# Side-chain changes in a nanobody modelled against an Algibacter DUF306 protein

The surface covered by the nanobody, on a DUF306 domain-containing protein from Algibacter, comprised strand residues, adjoining loops and a hydrophobic patch on a helix. All structures and effects on binding described here were computed predictions, and none was measured.

Target sequence: MKILSTLLFAMLVITSCGNKPNAEKLSGEFHIISLDQNSELPKNLTITFDAETKKISGFSGCNNFFGSFTVTDGVLQFGQMGSTRKMCAGDANKIETEMLQMLSKVNTFSFENDTLNLKVDDAILLKAKK

Starting nanobody: DVQLVESGGGLVQAGGSLRVSCAASGRTSDLIGMGWFRQAPGKEREFVAAIFWSDGSTYYADSVKGRFTISRDSAKNTVYLQMNSLKPEDTAVYYCAATSNQFVFYFNDEDFMQYWGQGTQVTVSS

Folding the sequences together gives this model.
């Protein structure tokens, strides 16, 4: 009985060793592999983090975008962004709108191996890999 | 509920300089950026320069890059366009434009701009 309670306590301690968000890994160029649950994306969707300046830049499918981010106690927030506005064929402008809208909602992140998850609370909005 | 008033236009010889300004008044607290567009006779209105409120970043059309400088006086809600090395092809009506309440500032898209001034004429003589 006491041994079982001690094992449950140790197992709880072991299971609490979850990965904490590692803000220094928010650096460099990431390639978007999904928006929400959609993996059928145009090539070359990117977001690049500059950890020194806290600037971002990227390609959203039609236009380049630029902005900033903040990371405080695991809270990730993107600032307002600037972009050109050219029109592209197909769904490129729709995907651009969806990607930028999802970035506006992000409030945290996690890494699963080399996959960056950009999240609102527990919901993954966007996945990216280097 | 935002009013934009341009000033400083005029006649200048080629190679000269001119500074135009745009004062914003009204509900300016939600502005995300301001910029300049111009329209030469018989041409469509085109982007010239913009300044982003969030980080002060500036953007320029290729035709003016290196000659024009946009700047902001946030205390006065005023933007300036310093135009140097003026050419006859810079002759146009210059319009101040601004927008508010958006996550993305589409700085070169006139259809994105919510507020416009009445324009100020700049004429560059040969």
């Amino acid at each position: 009985m006491k041994i079982l309670s001690t094992l449950l306590f140790a197992m709880l301690v072991i299971t609490s060793c979850g990965n904490k968000p590692n803000a220094e890994k928010l650096s460099g160029e990431f390639h978007i592999i999904s928006l929400d649950q959609n993996s059928e994306l145009p090539k070359n969707l990117t977001i690049t983090f500059d950890a020194e300046t806290k600037k971002i830049s990227g390609f959203s499918g039609c236009n380049n975008f630029f902005g900033s981010f903040t990371v405080t106690d695991g809270v990730l927030q993107f600032g307002q962004m600037g972009s050109t506005r050219k029109m592209c064929a197909g769904d490129a402008n729709k995907i651009e709108t969806e990607m930028l809208q999802m970035l506006s909602k992000v409030n945290t992140f996690s890494f699963e191996n080399d996959t960056l998850n950009l999240k609102v609370d527990d919901a993954i909005l966007l996945k990216a890999k280097k | 509920d935002v009013q934009l008033v341009e000033s400083g236009g005029g006649l200048v010889q080629a190679g000269g300089s001119l500074r135009v300004s745009c004062a914003a008044s009204g509900r300016t607290s939600d502005l995300i950026g301001m910029g300049w567009f111009r329209q030469a006779p018989g041409k469509e209105r085109e982007f010239v320069a913009a300044i982003f409120w969030s980080d002060g970043s500036t953007y320029y059309a290729d035709s003016v890059k290196g000659r024009f400088t946009i700047s902001r006086d946030s205390a006065k809600n005023t933007v300036y366009l310093q135009m140097n090395s003026l050419k006859p092809e810079d002759t146009a009506v210059y319009y101040c434009a601004a927008t508010s309440n958006q996550f993305v500032f589409y700085f070169n898209d006139e259809d994105f701009m919510q507020y416009w001034g009445q324009g100020t004429q700049v004429t560059v003589s040969s």

Numbering ran sequentially along each chain, without an antibody scheme. In the starting model, the binder's CDR3 lay along target F78 to R85, with F103, F105 and F107 pairing their backbones with target M81 and S83. From CDR2, binder F52 touched target Q80 and M81, while binder D55 formed a salt bridge with target K55.

## F107Y and N108L

For F107Y with N108L, the predicted verdict on binding was strongly unfavorable. In CDR3, F107 had rested against target G82, S83 and T84, while N108 touched T84 and hydrogen-bonded to the R85 backbone. The mutant could not be placed reliably on the target. A leucine side chain cannot form that hydrogen bond, which offered a plausible cause, although the pair was not separated. The starting design was kept.

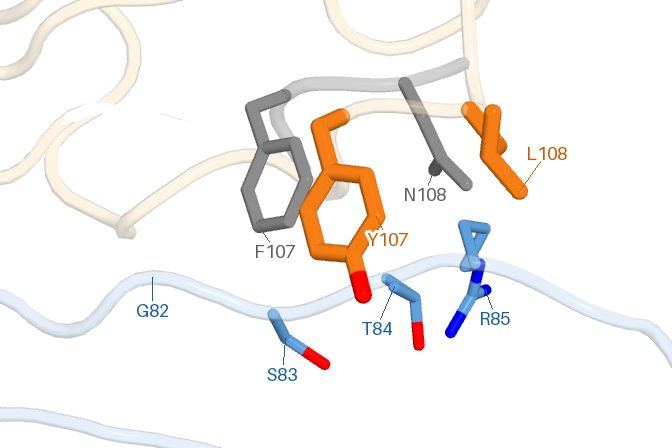
F107Y and N108L laid onto the earlier pose near target G82 to R85, with old side chains gray, new ones orange and target residues blue. The close-ups each come from a single predicted structure, whose polar contacts are dashed; some don't hold up in repeat predictions, and the text doesn't count them.

## S100G and N108D

Following S100G and N108D, the complex was predicted to be much more stable. Binder position 100, in CDR3, had no persistent target contact before or after. D108 preserved the asparagine's contact with target T84 and its hydrogen bond to the R85 backbone. A negative charge may have suited this basic loop, or glycine may have eased the CDR3 conformation. Both changes were carried forward.

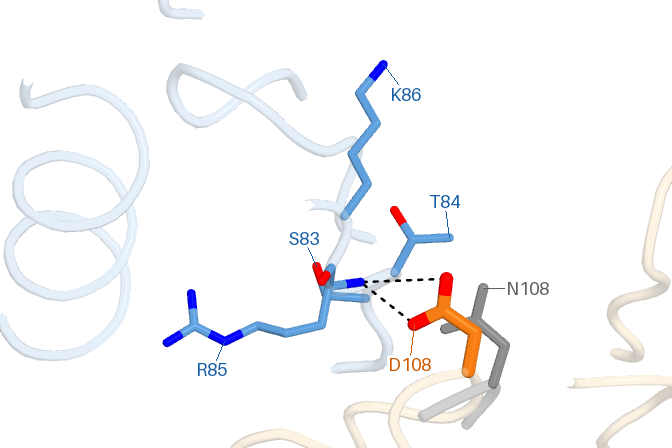
N108D beside target S83, T84, R85 and K86.

## V104A

V104A was classed as sharply reducing predicted affinity. The CDR3 valine had leaned on target L100 in the helix, and with alanine the model found no dependable binding position. A lone methyl group was probably too short to maintain this hydrophobic contact. Valine was retained.

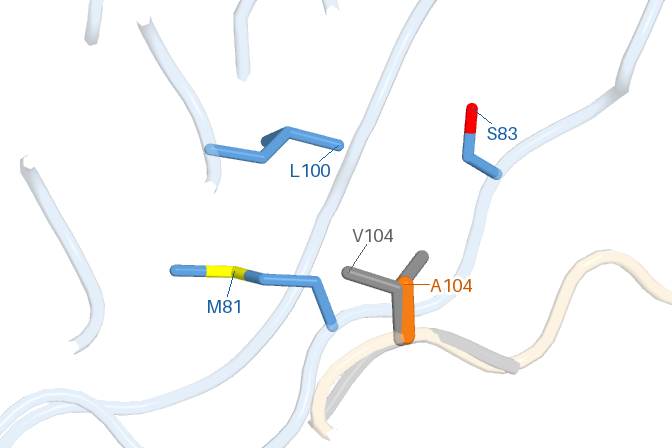
V104A with target M81, S83 and L100.

## F105Q and Y106K

F105Q and Y106K, when placed in the best design so far, shifted predicted binding very unfavorably. Binder F105 had paired its backbone with target M81 and S83, and Y106 had lain against S83 and R85. The mutant's placement was uncertain. Two rings were removed at once, and lysine may have been repelled by target R85, but neither change could be blamed alone. Both were dropped.

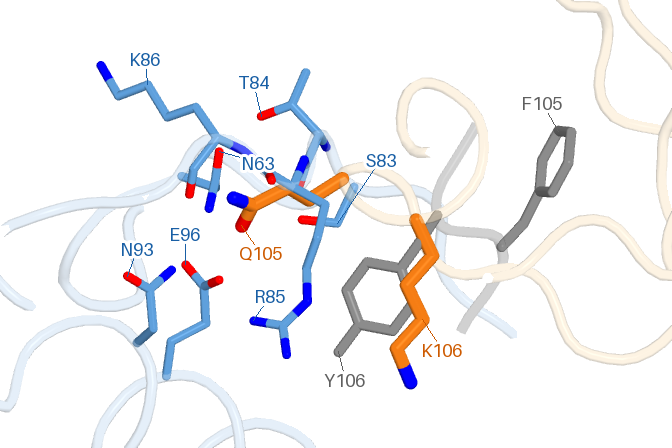
F105Q and Y106K laid onto the earlier pose, with target residues including S83, R85 and E96.

## D55E and Y106N

With D55E and Y106N, the computed verdict was heavily unfavorable, and no trustworthy complex emerged. Glutamate kept the charge that binder D55 had offered target K55, but its extra length could have disturbed the salt bridge. Asparagine lacked the broad ring that binder Y106 had presented to target S83 and R85. Either might have mattered, and neither was kept.

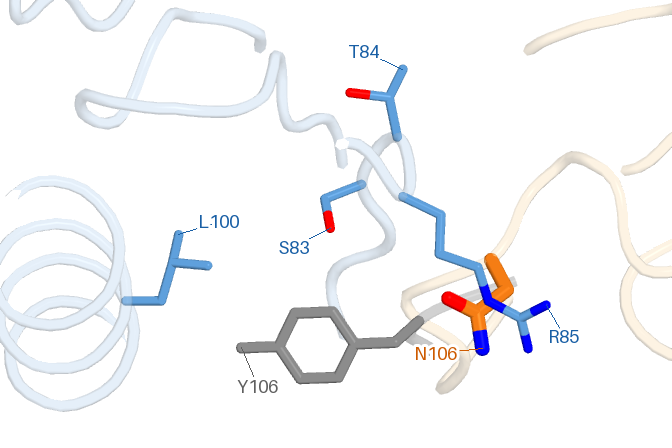
Y106N near target S83, T84, R85 and L100.

## S54N

After S54N, the modelled complex was about equally stable. The CDR2 serine had only grazed target S68 and Q80, whereas the longer asparagine hydrogen-bonded to the Q80 backbone. Such a bond may merely have replaced one to water. Serine stayed.

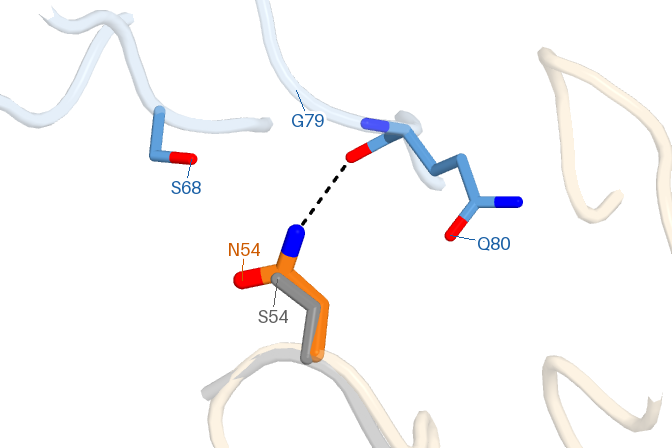
S54N beside target S68, G79 and Q80.

## F103I and D109E

F103I with D109E was predicted to reduce affinity greatly. Binder F103 had nestled among target F78, G79, Q80, M81, L103 and S104, while binder D109 lay against target R85. The model could not settle on a pose for the mutant. Isoleucine, though hydrophobic, perhaps failed to fill the space of a flat ring, but the longer acid at 109 could also have contributed. Both were discarded.

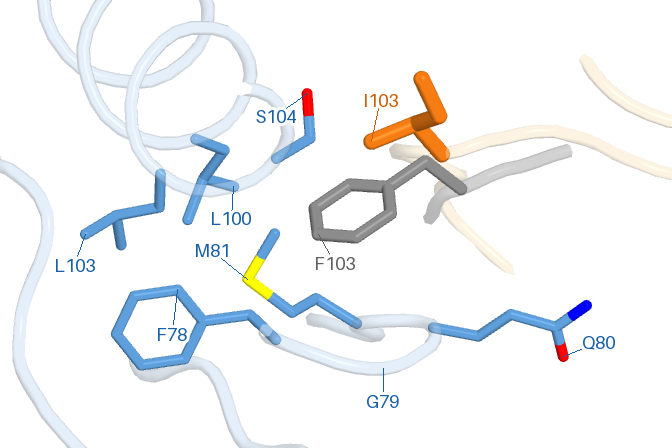
F103I among target F78 to M81, L100, L103 and S104.

## F105G

Introducing F105G moved predicted binding far in the unfavorable direction and left the pose unresolved. Binder F105 had engaged target M81 and S83 through backbone hydrogen bonds, which glycine could in principle also make. The contacts therefore did not explain the loss. The ring may have held CDR3 in shape for pairing, whereas glycine would loosen it. Phenylalanine was retained.

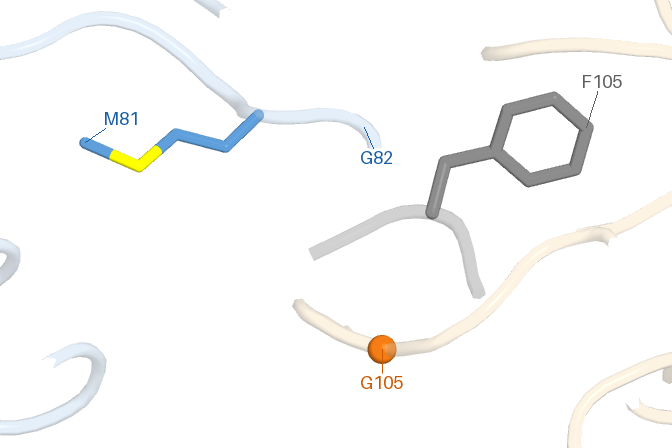
F105G laid onto the earlier pose beside target M81 and G82.

## F107P

The predicted verdict on F107P was decidedly unfavorable. Binder F107 had covered target G82 to T84 and paired with the S83 backbone, but proline only brushed S83. In CDR2, Y59 also lost its contact with target F66. Proline has neither an aromatic ring nor a backbone NH to donate, so it probably undermined packing and pairing together. It was not adopted.

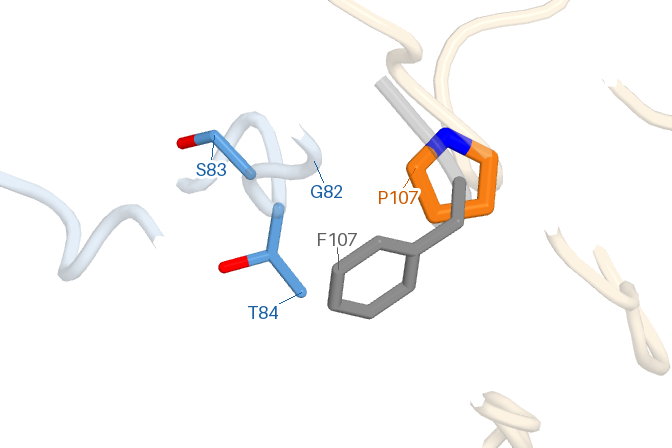
F107P beside target G82, S83 and T84.

## T99Q and F107Y

Following T99Q and F107Y, the complex was computed to be more stable. Binder residue 99, in CDR3, made no lasting target contact in either form. Y107 reproduced the phenylalanine's packing against target G82 to T84 and its backbone bond with S83. These unchanged contacts did not reveal which change helped. Tyrosine was evidently tolerated here, however, which cast suspicion on N108L in the first mutant. Both changes entered the best design so far.

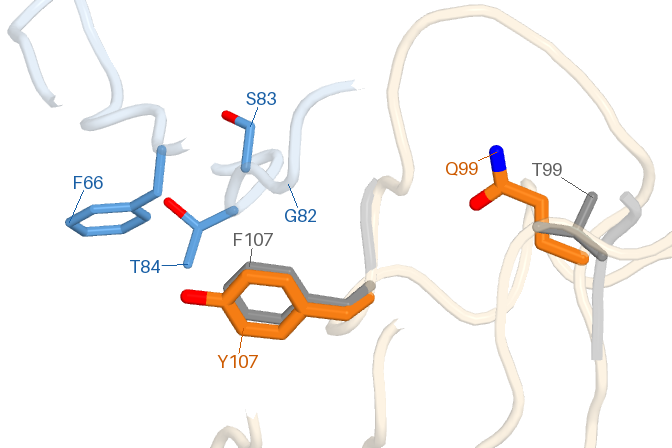
T99Q and F107Y, with target F66, G82, S83 and T84.

## F52L

F52L was rated as enhancing predicted affinity. The CDR2 phenylalanine had touched target Q80, M81 and G82, whereas leucine touched only Q80. Lost contacts did not account for a gain, although a smaller side chain may have relieved crowding beside the segment that CDR3 paired with. Leucine was carried forward.

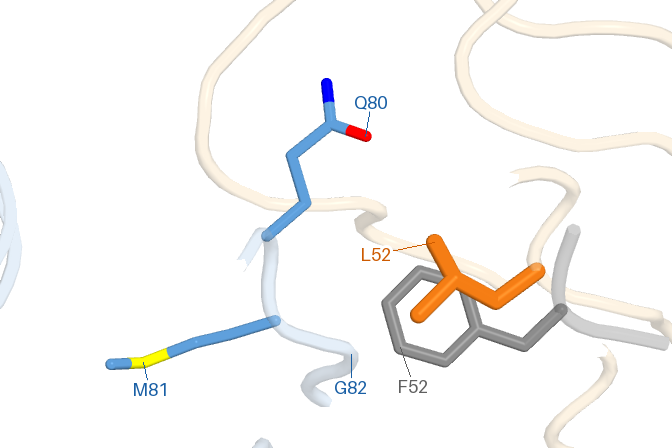
F52L beside target Q80, M81 and G82.

## D55V and Y107G

D55V and Y107G, added to the best design so far, weakened predicted binding severely. Binder V55 lay against target G67 and S68, giving up the salt bridge to K55. Binder G107 scarcely reached target S83, losing the tyrosine's packing and backbone bond. CDR2 also rearranged: L52 moved from target Q80 to F66 and M81, and S54 bonded to the Q80 backbone. These new contacts apparently could not offset the combined losses, and the pair was rejected.

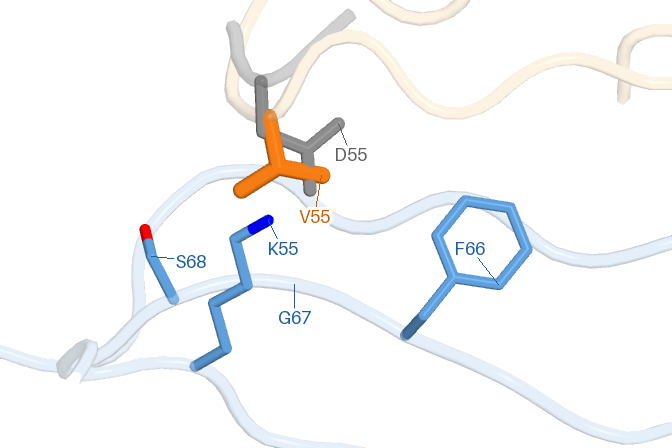
D55V near target K55, F66, G67 and S68, with the old binder laid onto the new pose.

## N101S and V104P

For N101S with V104P, the modelled verdict was strongly unfavorable. In CDR3, serine lost the hydrogen bond from N101 to target Q80, and proline touched target M81 instead of L100. Binder F103 left target F78 and G79 and met L100, while binder Q102 lost its backbone bond to target Q80, which binder S54 now touched. Proline may have distorted the loop, though the shortened polar side chain could share responsibility. Neither change was kept.

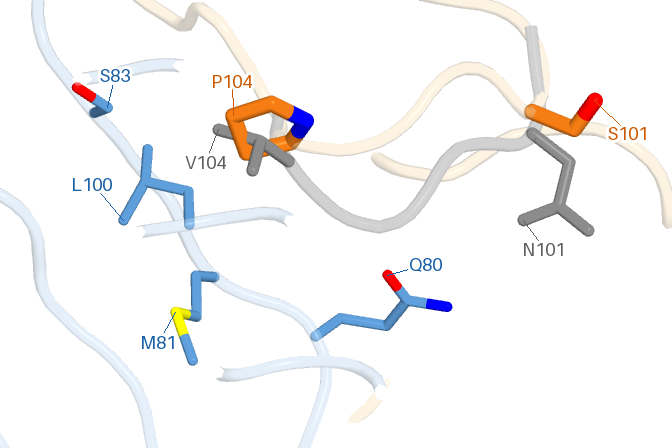
N101S and V104P with target Q80, M81, S83 and L100.

## I32Q and F103D

After I32Q and F103D, the predicted complex was far less stable. In CDR1, glutamine touched target Q80 just as isoleucine had. Binder D103, however, only skimmed target Q80 and Q101, forfeiting the ring's extensive packing and the backbone bond to M81. Binder V104 gained contact with target M81, but the salt bridge to target K55 disappeared. A small charged group in a largely hydrophobic site seemed the likelier cause, though it was not tested alone. Both were dropped.

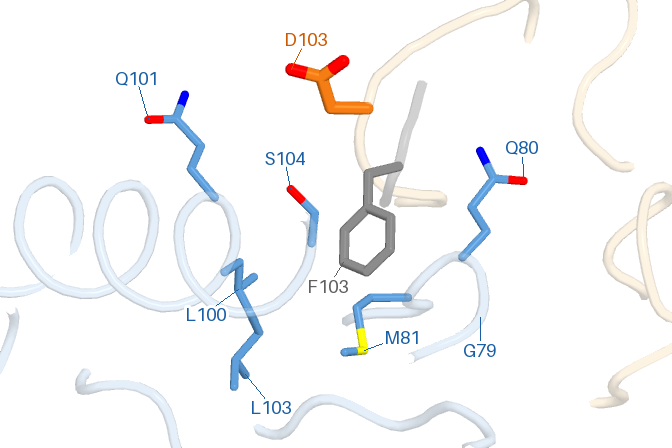
F103D near target G79, Q80, M81, L100, Q101, L103 and S104.

## F105R and Y106F

F105R with Y106F was classed as markedly lowering computed affinity. No credible pose remained to show whether the pairing of binder 105 with target M81 and S83, or the packing of 106 against S83 and R85, survived. Y106F removed only a hydroxyl, whereas F105R replaced a hydrophobic ring with a flexible cation. The earlier losses at 105 made arginine the stronger suspect, without proving it. Neither was adopted.

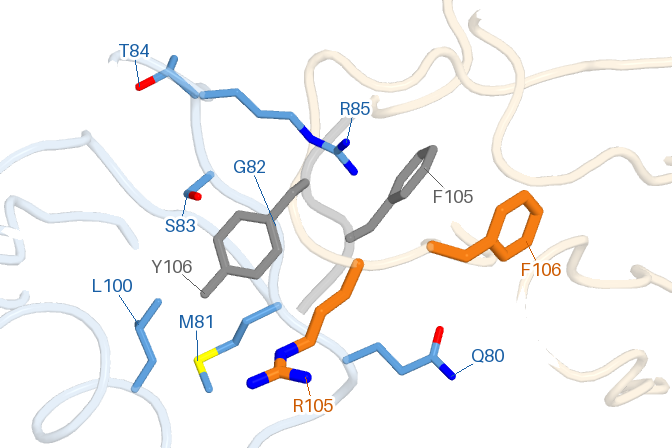
F105R and Y106F with target Q80 to R85 and L100.

## I32G

Placed in the best design so far, I32G left predicted binding roughly where it was. The CDR1 isoleucine's contact with target Q80 gave way to a hydrogen bond from the glycine backbone, and binder S54 also bonded to Q80. Polar contacts may have compensated for the lost packing, suggesting that bulk was dispensable here. Isoleucine remained.

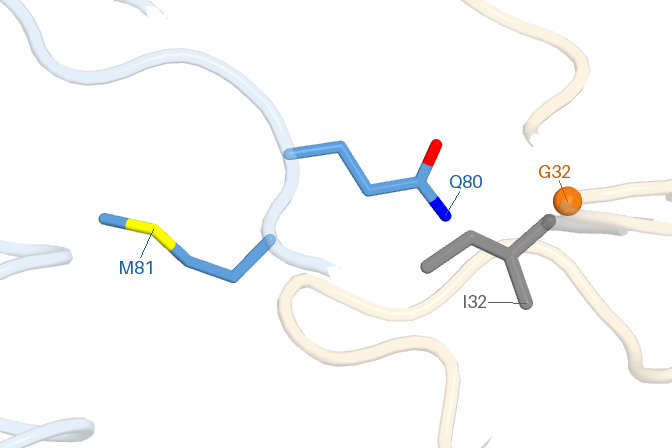
I32G beside target Q80 and M81.

## Y106W

The predicted verdict on Y106W was neutral. Tryptophan kept the binder tyrosine's contacts with target S83 and R85 and extended to T84, E96 and L100. The site thus accommodated a larger ring, but the contacts did not explain why wider coverage brought no clear benefit. Tyrosine was kept.

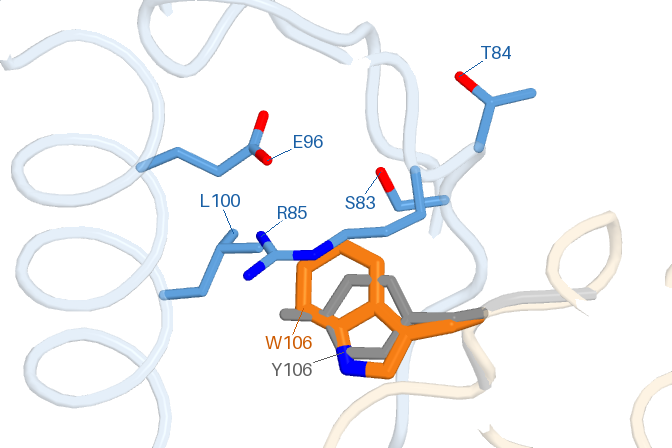
Y106W with target S83, T84, R85, E96 and L100.

## The final design and the target's preferences

The best design overall carried F52L, T99Q, S100G, F107Y and N108D. Its interface was modelled with confidence, and its predicted binding was far better than that of the starting nanobody.

Final nanobody: DVQLVESGGGLVQAGGSLRVSCAASGRTSDLIGMGWFRQAPGKEREFVAAILWSDGSTYYADSVKGRFTISRDSAKNTVYLQMNSLKPEDTAVYYCAAQGNQFVFYYDDEDFMQYWGQGTQVTVSS

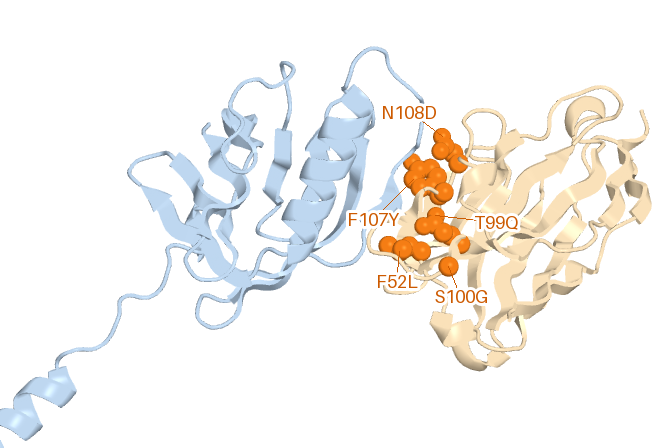
The final complex, with the target pale blue, the binder pale orange and side chains differing from the start as orange spheres.

The predictions favored a CDR3 that paired its backbone with target M81 and S83 through binder positions 103, 105 and 107. The preferred side chains were phenylalanine at 103, between the target's F78 to M81 segment and its helix; valine at 104, against target L100; and phenylalanine at 105, possibly for loop shape. Rings also suited 106 (tyrosine or tryptophan) and 107 (tyrosine or phenylalanine).

Around this core, the favored design placed aspartates at 108 and 109 against the target's T84 and R85 loop, with binder F112 also touching R85. It retained binder D55 opposite target K55 and binder N101 bonded to target Q80, although none of these positions was tested alone. Leucine was preferred to phenylalanine at binder 52, while 32 and 54 tolerated the single changes tried.

The predictions argued most directly against alanine at binder 104, glycine at 105 and proline at 107. Paired changes also cautioned against replacing the rings at 103 and 105 to 107 with non-aromatic residues, or putting proline at 104 or leucine at 108. Additional contacts alone did not ensure better predicted binding.